The target is a coiled coil domain-containing protein from Candidatus Moduliflexota, or possibly one domain of it: MRREDKMQRERDNLEGKIASAKDKYVEKRQAEIDKWNTELEELDVKIAAAGVDAKARLAHEEHVRGLRQKRDEAKAKLSEIRSAGDDKWEDLKDGMENVWTSIKDGFEKIKAKF

The starting binder is a nanobody, numbered sequentially along its chain: QVQLVESGGGLVQAGGSLRLSCAASGFAGNIGTARWYRQAPGKEREWVAAITAITGKAYYADSVKGRFTISRDNAKNTVYLQMNSLKPEDTAVYYCNVPGAPEGEPEEWYWGQGTQVTVSA

Structure prediction before any mutation:
């Protein structure tokens, strides 16, 4: 067993750690998407129930439509990460973090109005 | 193409009952949170009831609580509004409003054409 065999074992171990980190990341983000889906349904009810005039209601619905688009973008990015090779998923992760922050900020703004 | 069709409206006497249906077609999956609205002549459209898809919770405007029941049948992709103890002030065109999407499209809110409910004194 020579230096080259040791380097291959270290490479294999690192790849295993990357795959495990990817799976944990995906699982955590999927759970957050599932929570957002439930919260979006409750916002749909709250906007309807608030009794605001039609113009204000349409403005709130437009904001929630924007959240849905961002949630769908996050779902697509997570699907890319899920399908990506272990060597590429961290590059995709950085793009997803910005979308994630935007969705969380949007949720807090809309929820604060109710 | 996406289509929502309300049916089941009609003329009934006060105290009577009607069951409205909203049948969804052209969506890639089950519709999301369904909402019923109504609009009486010369008035703004107002919310009546909603039912969520994931949790299946039903919500009602105060004016219809205890009299109306919203439900969904996912096998038929259809939402219902059972209206009991109807009053003349329930007279309106009733609209369903649902979120969904055709295959490969983002979710949008869709409206049906409406169904007339007329409650005579």
């Amino acid at each position: 067993m020579r230096r080259e065999d040791k380097m291959q074992r270290e490479r294999d171990n690192l790849e295993g750690k990357i795959a495990s980190a990817k799976d944990k990341y995906v699982e955590k983000r999927q759970a957050e998407i599932d929570k957002w889906n439930t919260e979006l349904e409750e916002l749909d009810v709250k906007i309807a129930a608030a009794g605001v005039d039609a113009k204000a209601r349409l403005a709130h619905e437009e904001h929630v439509r924007g959240l849905r688009q961002k949630r769908d973008e996050a779902k697509a990015k997570l699907s890319e990460i899920r399908s990506a090779g272990d060597d590429k998923w961290e590059d995709l992760k950085d793009g997803m973090e910005n979308v994630w922050t935007s969705i969380k900020d949007g949720f807090e703004k809309i929820k604060a109005k109710f | 193409q996406v289509q929502l069709v309300e049916s089941g409206g009609g003329l009934v006497q006060a105290g009577g009952s009607l069951r409205l249906s909203c049948a969804a077609s052209g969506f890639a999956g089950n519709i999301g949170t369904a909402r019923w609205y109504r609009q009486a002549p010369g008035k703004e459209r107002e919310w009546v009831a909603a039912i969520t898809a994931i949790t299946g919770k039903a919500y009602y405007a105060d004016s219809v609580k205890g009299r109306f029941t919203i439900s969904r049948d996912n096998a038929k992709n259809t939402v219902y509004l059972q209206m009991n103890s109807l009053k003349p002030e329930d007279t309106a065109v009733y609209y369903c409003n649902v979120p969904g999407a055709p295959e490969g499209e983002p979710e949008e809110w869709y409206w049906g054409q409406g169904t007339q409910v007329t409650v005579s004194a």

The site is helical. One stretch of the target presents N37, T38, the acidic E41 and D44, and the small nonpolar V45, A48 and A49. A later stretch presents the charged R57, E61, R65 and R68. All structures and effects on binding here are computed estimates that no experiment has tested.

In the starting binder's CDR1, T33 rests against target D44, while R35 hydrogen-bonds to the backbone of target D44, lies against target A48 and forms a salt bridge with target E61. Framework W47 covers target A48 and A49. In CDR2, positions 52 to 54 gather around target E41, and Y59 sits on target V45. CDR3 reaches the target's arginines through E107 and E108, and target D44 through W109.

Each mutant is built on, and compared with, the best design so far, called the reference. Initially this is the starting binder.

For the T33Y, Y59V, E107D mutant, binding to the target probably deteriorates sharply. The old side chains touch target D44, hydrogen-bond to target E42 and pair with target R68 and R71, respectively. The mutant has no reliable placement on the target, so we cannot tell which substitution matters.

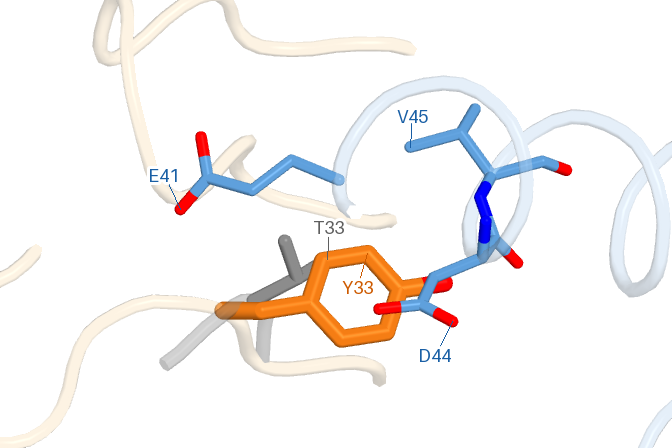
T33Y near target E41, D44 and V45, with the mutant laid onto the reference pose (old side chain gray, new one orange, target residues blue). The close-ups each come from a single predicted structure, whose polar contacts are dashed; the text follows the consensus of the predictions, so the two can differ.

The A53I, I54M pair is predicted to be a strongly affinity-reducing change. Both positions keep their backbone hydrogen bonds to target E41, but M54 lacks isoleucine's contact with target N37. A flexible methionine may fit this helix surface less well, although the added bulk at 53 could also contribute.

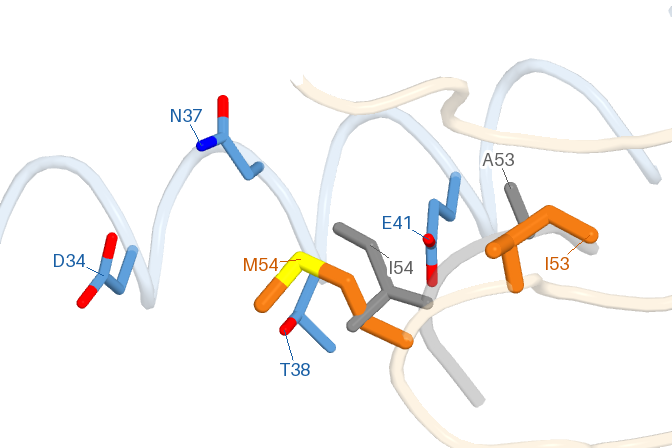
I54M and A53I beside target N37, T38 and E41.

Probably, R35W, P106M and E108L leave the binder holding the target far less tightly. Binder R35 and E108 form salt bridges with target E61 and R65, which uncharged replacements cannot reproduce, while P106 only grazes target D72. No dependable pose emerges, so the lost charges are only a possible cause.

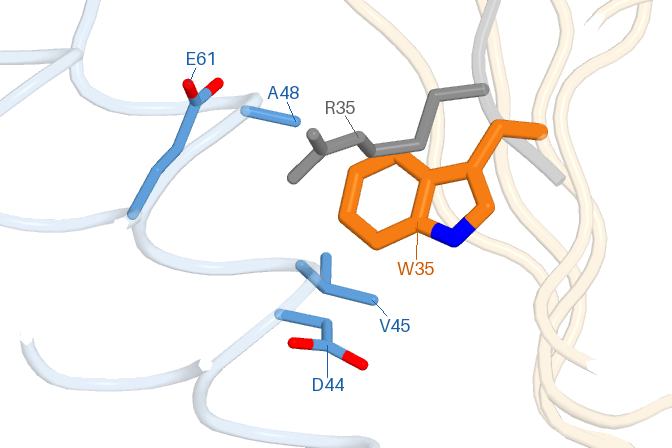
R35W with target D44, V45, A48 and E61.

Carrying T52R and W109E, the binder forms a modelled interaction much weaker than that of the reference. Binder T52 lies against target E41 and W109 against target D44. The edits put a long cation in place of a compact residue and an acid near another acid, and the complex no longer settles into a clear arrangement.

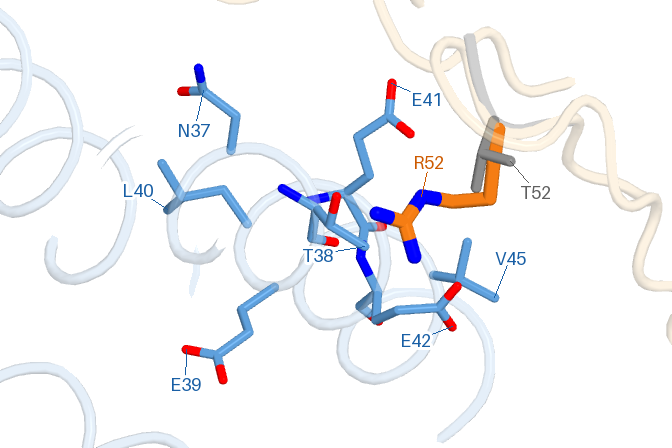
T52R near target T38, E41 and V45, with the mutant laid onto the reference pose.

What T33I, R35Y and A53V are expected to do is greatly reduce binding. Binder I33 only brushes target D44. Y35 hydrogen-bonds to the backbone of target D44 and V45, but cannot replace the salt bridge to target E61. V53 keeps the backbone bond to target E41, while binder E107 loses target R71 and W109 loses target D44.

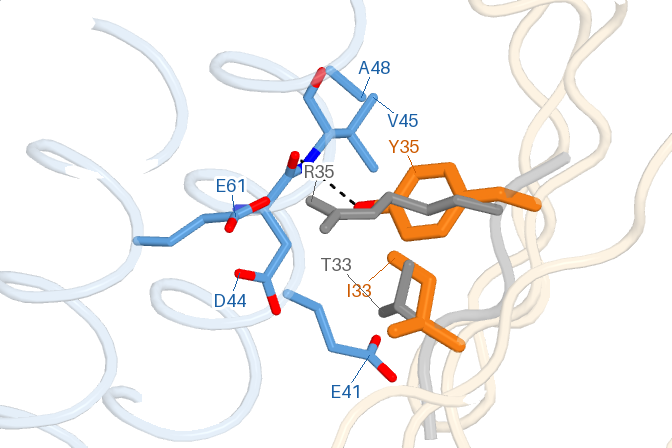
R35Y and T33I with target D44, V45, A48 and E61.

For the R35Y, A53K mutant, binding probably deteriorates, plainly but not drastically. Binder Y35 lies across target D44, V45 and A48, again without the bridge to target E61. K53 adds no salt bridge to target E41, and binder T33 slips off target D44. Both R35Y mutants suggest that a ring is a poor substitute for arginine's charge.

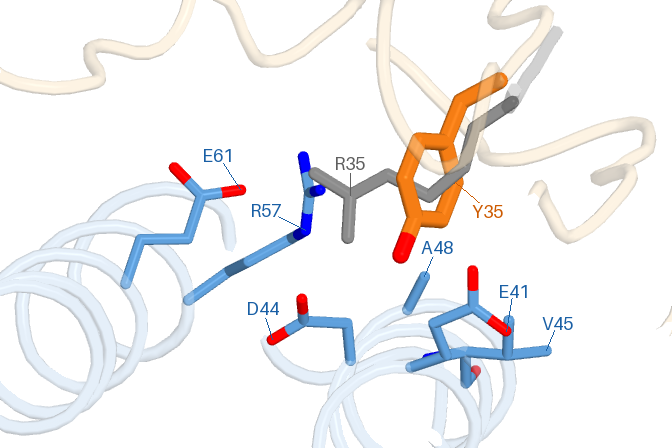
R35Y with target D44, V45, A48 and E61.

Together, G29F, A53S and A101S are computed to lower affinity substantially. Binder positions 29 and 101 have no lasting target contact before or after, and S53 adds a hydrogen bond to target E41. However, the pose shifts, separating binder T33 from target D44, R35 from target E61 and E107 from target R68. Replacing a glycine may reshape CDR1, but that is conjecture.

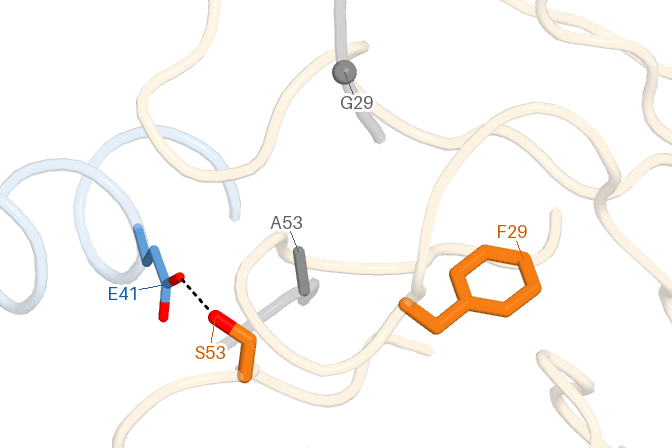
A53S and G29F, shown with target E41.

Probably, T33Y, T55V and Y59W leave the binder attached much less tightly. Binder Y33 spreads over target E41, D44 and V45 and hydrogen-bonds to D44, but R35 loses its contacts with target D44, A48 and E61. Perhaps the ring displaces its neighbor. W59 keeps target V45 without the hydrogen bond to target E42, and position 55 loses its faint contact.

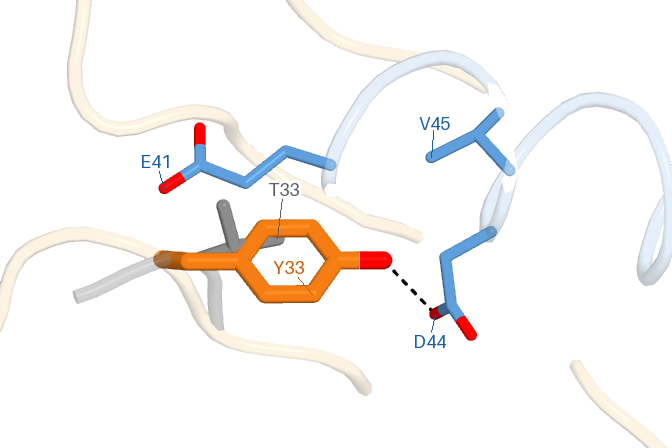
T33Y with target E41, D44 and V45, the old binder laid onto the new pose.

Carrying T33N, A53S and Y59R, the binder makes a predicted interaction far weaker than the reference does. Binder N33 hydrogen-bonds to target E41 and D44, and S53 adds its own bond to E41. R59 still touches target V45, but loses the aromatic ring and the bond to target E42. The contacts do not explain so large a drop, and more hydrogen bonds need not mean a better design.

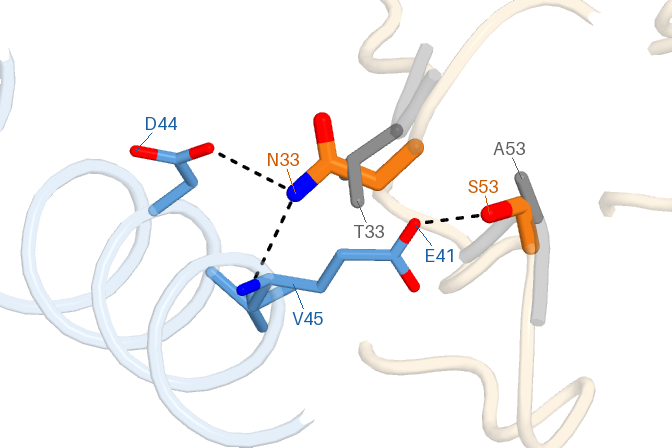
T33N and A53S with target E41, D44 and V45.

The expected effect of Y59W and P106E is a steep reduction in binding. Binder Y59 touches target V45 and E42, and P106 lies marginally against target D72. No trustworthy pose is found. Tryptophan may be too bulky, or glutamate may disturb the loop and repel the nearby acid. None of the edits so far is kept.

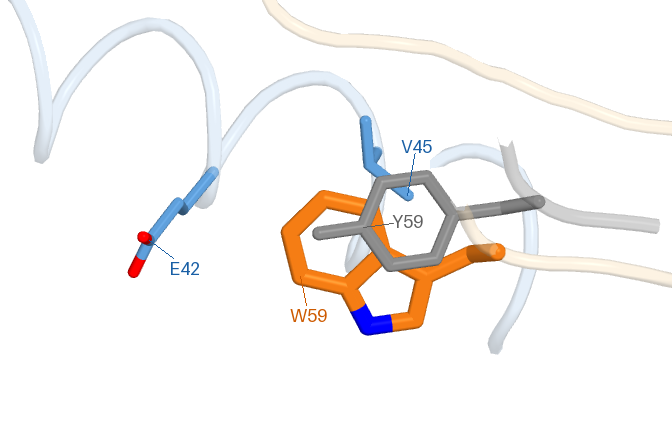
Y59W beside target E42 and V45.

For the A53D, P99I, E108D mutant, binding to the target probably improves. Where proline only grazes target R68, binder I99 settles against it, plausibly using the nonpolar stem of the arginine. The shorter D108 keeps the salt bridge to target R65, and binder T33 gains a hydrogen bond to target D44. D53 keeps its backbone bond but brings a like charge close to target E41, so not every edit need be helping. All three are carried into the new reference.

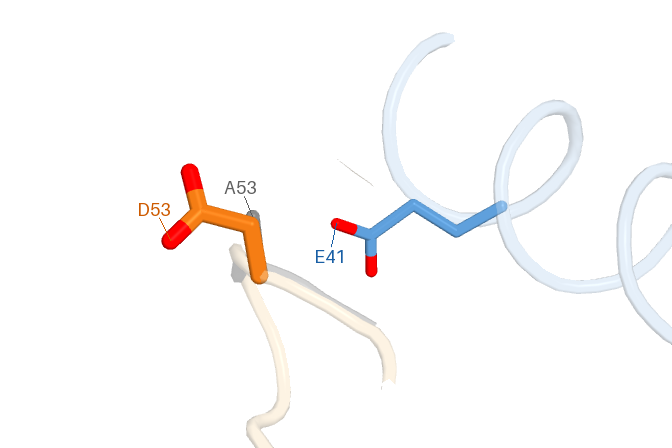
A53D beside target E41.

The A28S, T55A, W109L combination is predicted to be roughly affinity-neutral. Binder position 28 stays off the target, and A55 loses a backbone hydrogen bond to target E41. L109 lies against target E61 instead of D44, while binder I99 picks up target D44, which may compensate. The reference stands.

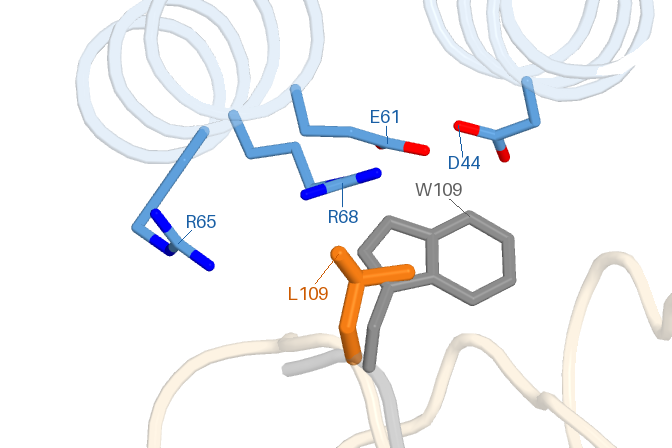
W109L with target D44, E61, R65 and R68.

Probably, I31G, D53A and W109L leave the binder holding on less tightly. A53 removes the like-charge pairing with target E41, and L109 again contacts target E61. Binder T33 loses its hydrogen bond to target D44, and E107 its bridge to target R68. Position 31 has no persistent target contact, so any harm from glycine would be indirect, perhaps a looser CDR1.

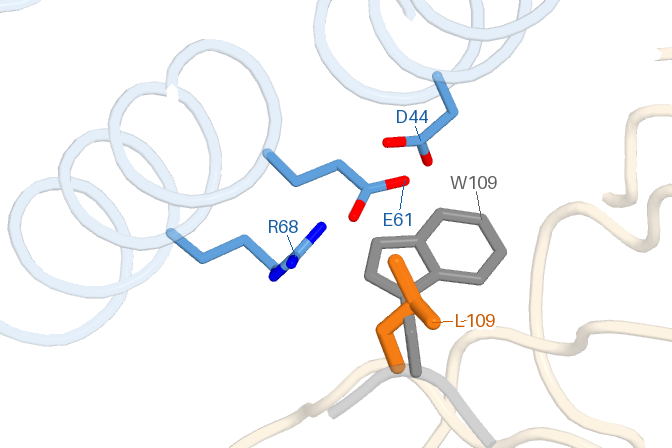
W109L with target D44, E61 and R68.

Carrying T52W, I54V and Y59G, the binder forms a computed interaction much weaker than that of the reference, and has no well-defined pose. The original side chains cover target E41, N37 and V45. Enlarging one while trimming the other two plausibly spoils the fit of CDR2 along the helix.

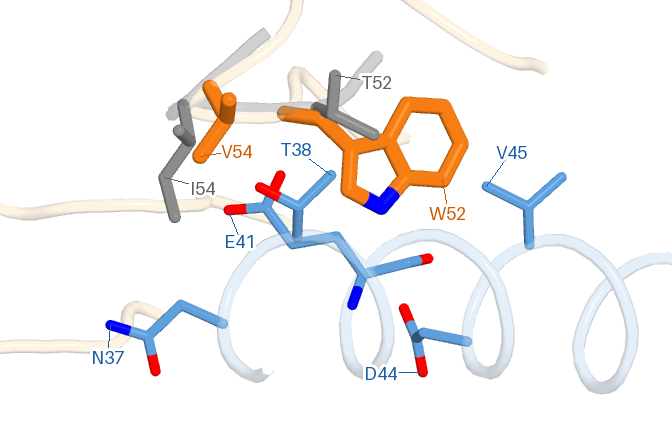
I54V and T52W with target N37, E41 and V45.

What D53V and Y59F do, in the model, is leave binding about as it was. Binder V53 keeps the backbone bond to target E41 without the repulsion, and F59 still covers target V45. Binder T55 gains a hydrogen bond to target E41 as T33 loses one to target D44. The tyrosine hydroxyl seems dispensable here, but neither edit is adopted.

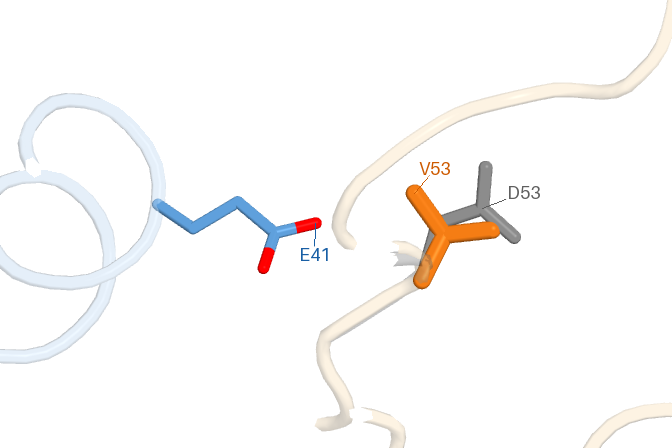
D53V beside target E41.

For the A58T, W109L mutant, binding probably persists essentially unchanged. Binder position 58 stays clear of the interface. L109 once more trades target D44 for E61, and binder I99 takes up D44. Position 109 therefore appears to tolerate a smaller hydrophobic side chain. The reference is unchanged.

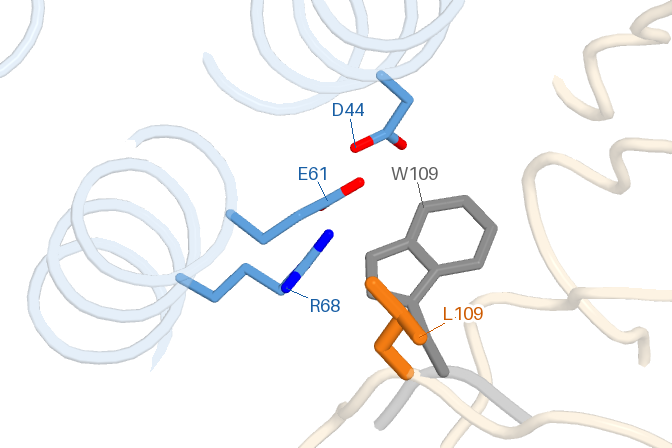
W109L with target D44, E61 and R68.

The D53A, E107S pair is predicted to be an affinity-enhancing change. Binder A53 keeps the backbone bond to target E41 and removes the neighboring negative charge. S107 gives up the salt bridges to target R68 and R71, and only skims target R65 and R68. Binder Y37 now meets target R57 and A50 meets target V45, although R35 comes near the like-charged target R57.

Exposed salt bridges often contribute little, because water competes for both partners. Relief of repulsion may help too, but D53A also appears in a mutant predicted to be weaker, so it cannot take the credit alone. This pair is carried into the new reference.

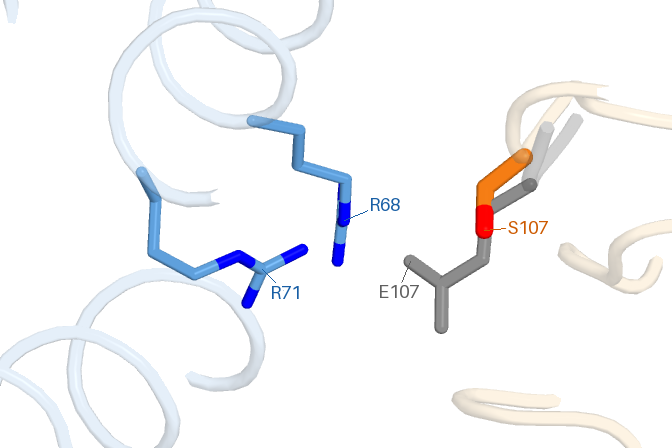
E107S with target R68 and R71.

Probably, R35T and T52A leave the binder gripping the target far less tightly. Binder A52 still touches target E41. T35, however, hardly reaches target A48 and loses both the bond to the backbone of target D44 and the bridge to target E61. Like the other replacements of R35, this suggests a need for length and positive charge, though none is tested alone.

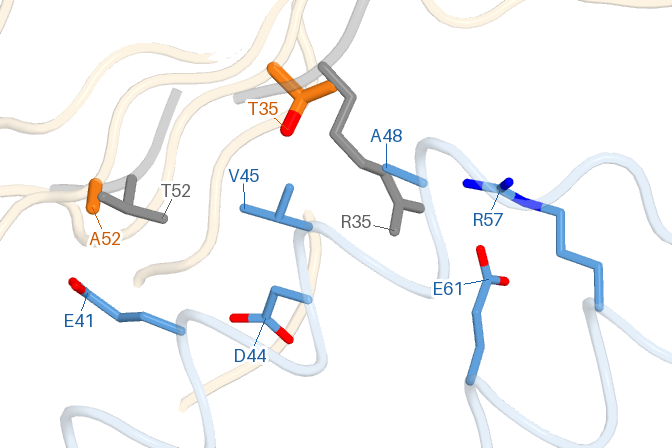
R35T and T52A with target E41, D44, A48 and E61.

Carrying T55S, I99R and D108S, the binder forms a modelled interaction that about matches that of the reference. Binder position 55 stays peripheral. R99 still lies against target R68 despite their like charges, and S108 gives up the bridge to target R65. The contacts do not explain this tolerance, and the edits are not kept.

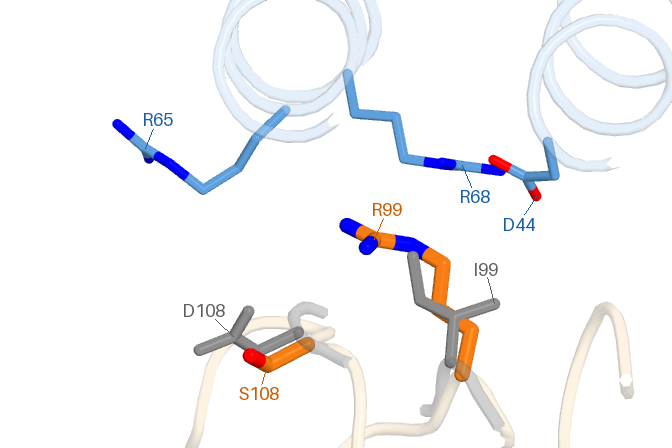
I99R and D108S with target D44, R65 and R68.

The best design overall differs from the start by P99I, E107S and E108D, with position 53 back at alanine. It has a confidently modelled interface and is predicted to bind far better than the starting binder: QVQLVESGGGLVQAGGSLRLSCAASGFAGNIGTARWYRQAPGKEREWVAAITAITGKAYYADSVKGRFTISRDNAKNTVYLQMNSLKPEDTAVYYCNVIGAPEGEPSDWYWGQGTQVTVSA

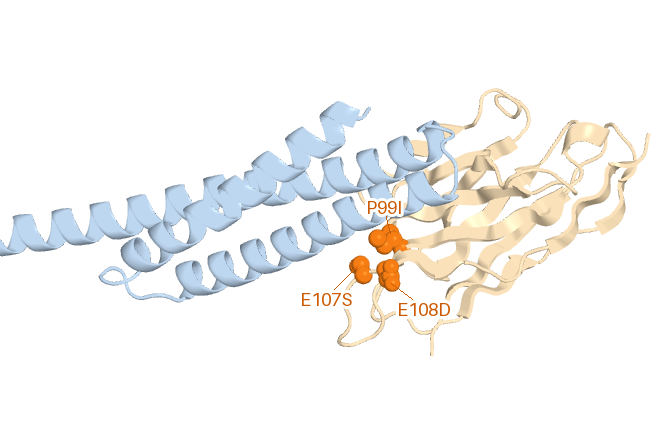
The whole final complex, with the target pale blue, the binder pale orange and the side chains that differ from the start as orange spheres.

For this target, the predictions favor preserving the CDR1 and CDR2 contacts. Binder R35 supplies a long, positive side chain that reaches both the backbone of target D44 and the charge of target E61, and compact T33 hydrogen-bonds to target D44. Binder T52 and I54 fit around target E41. Position 53 binds that residue through its backbone and is well served by alanine. Nonpolar surface covers target V45, A48 and A49, supplied by binder A50, W47 and a tyrosine or phenylalanine at 59, while binder Y37 rests on target R57.

In CDR3, the predictions allow more freedom. They favor the combination of I99 against target R68, a small neutral S107, and D108 near target R65, although that salt bridge appears dispensable. Position 109 accepts tryptophan or leucine near target D44 and E61.

The changes to avoid, with the caution that all were tested alongside others, are replacing binder R35, T33 or I54, putting bulk at 52, and exchanging the ring at 59 for a nonaromatic residue or tryptophan. Extra hydrogen bonds and salt bridges are not in themselves what the predictions reward.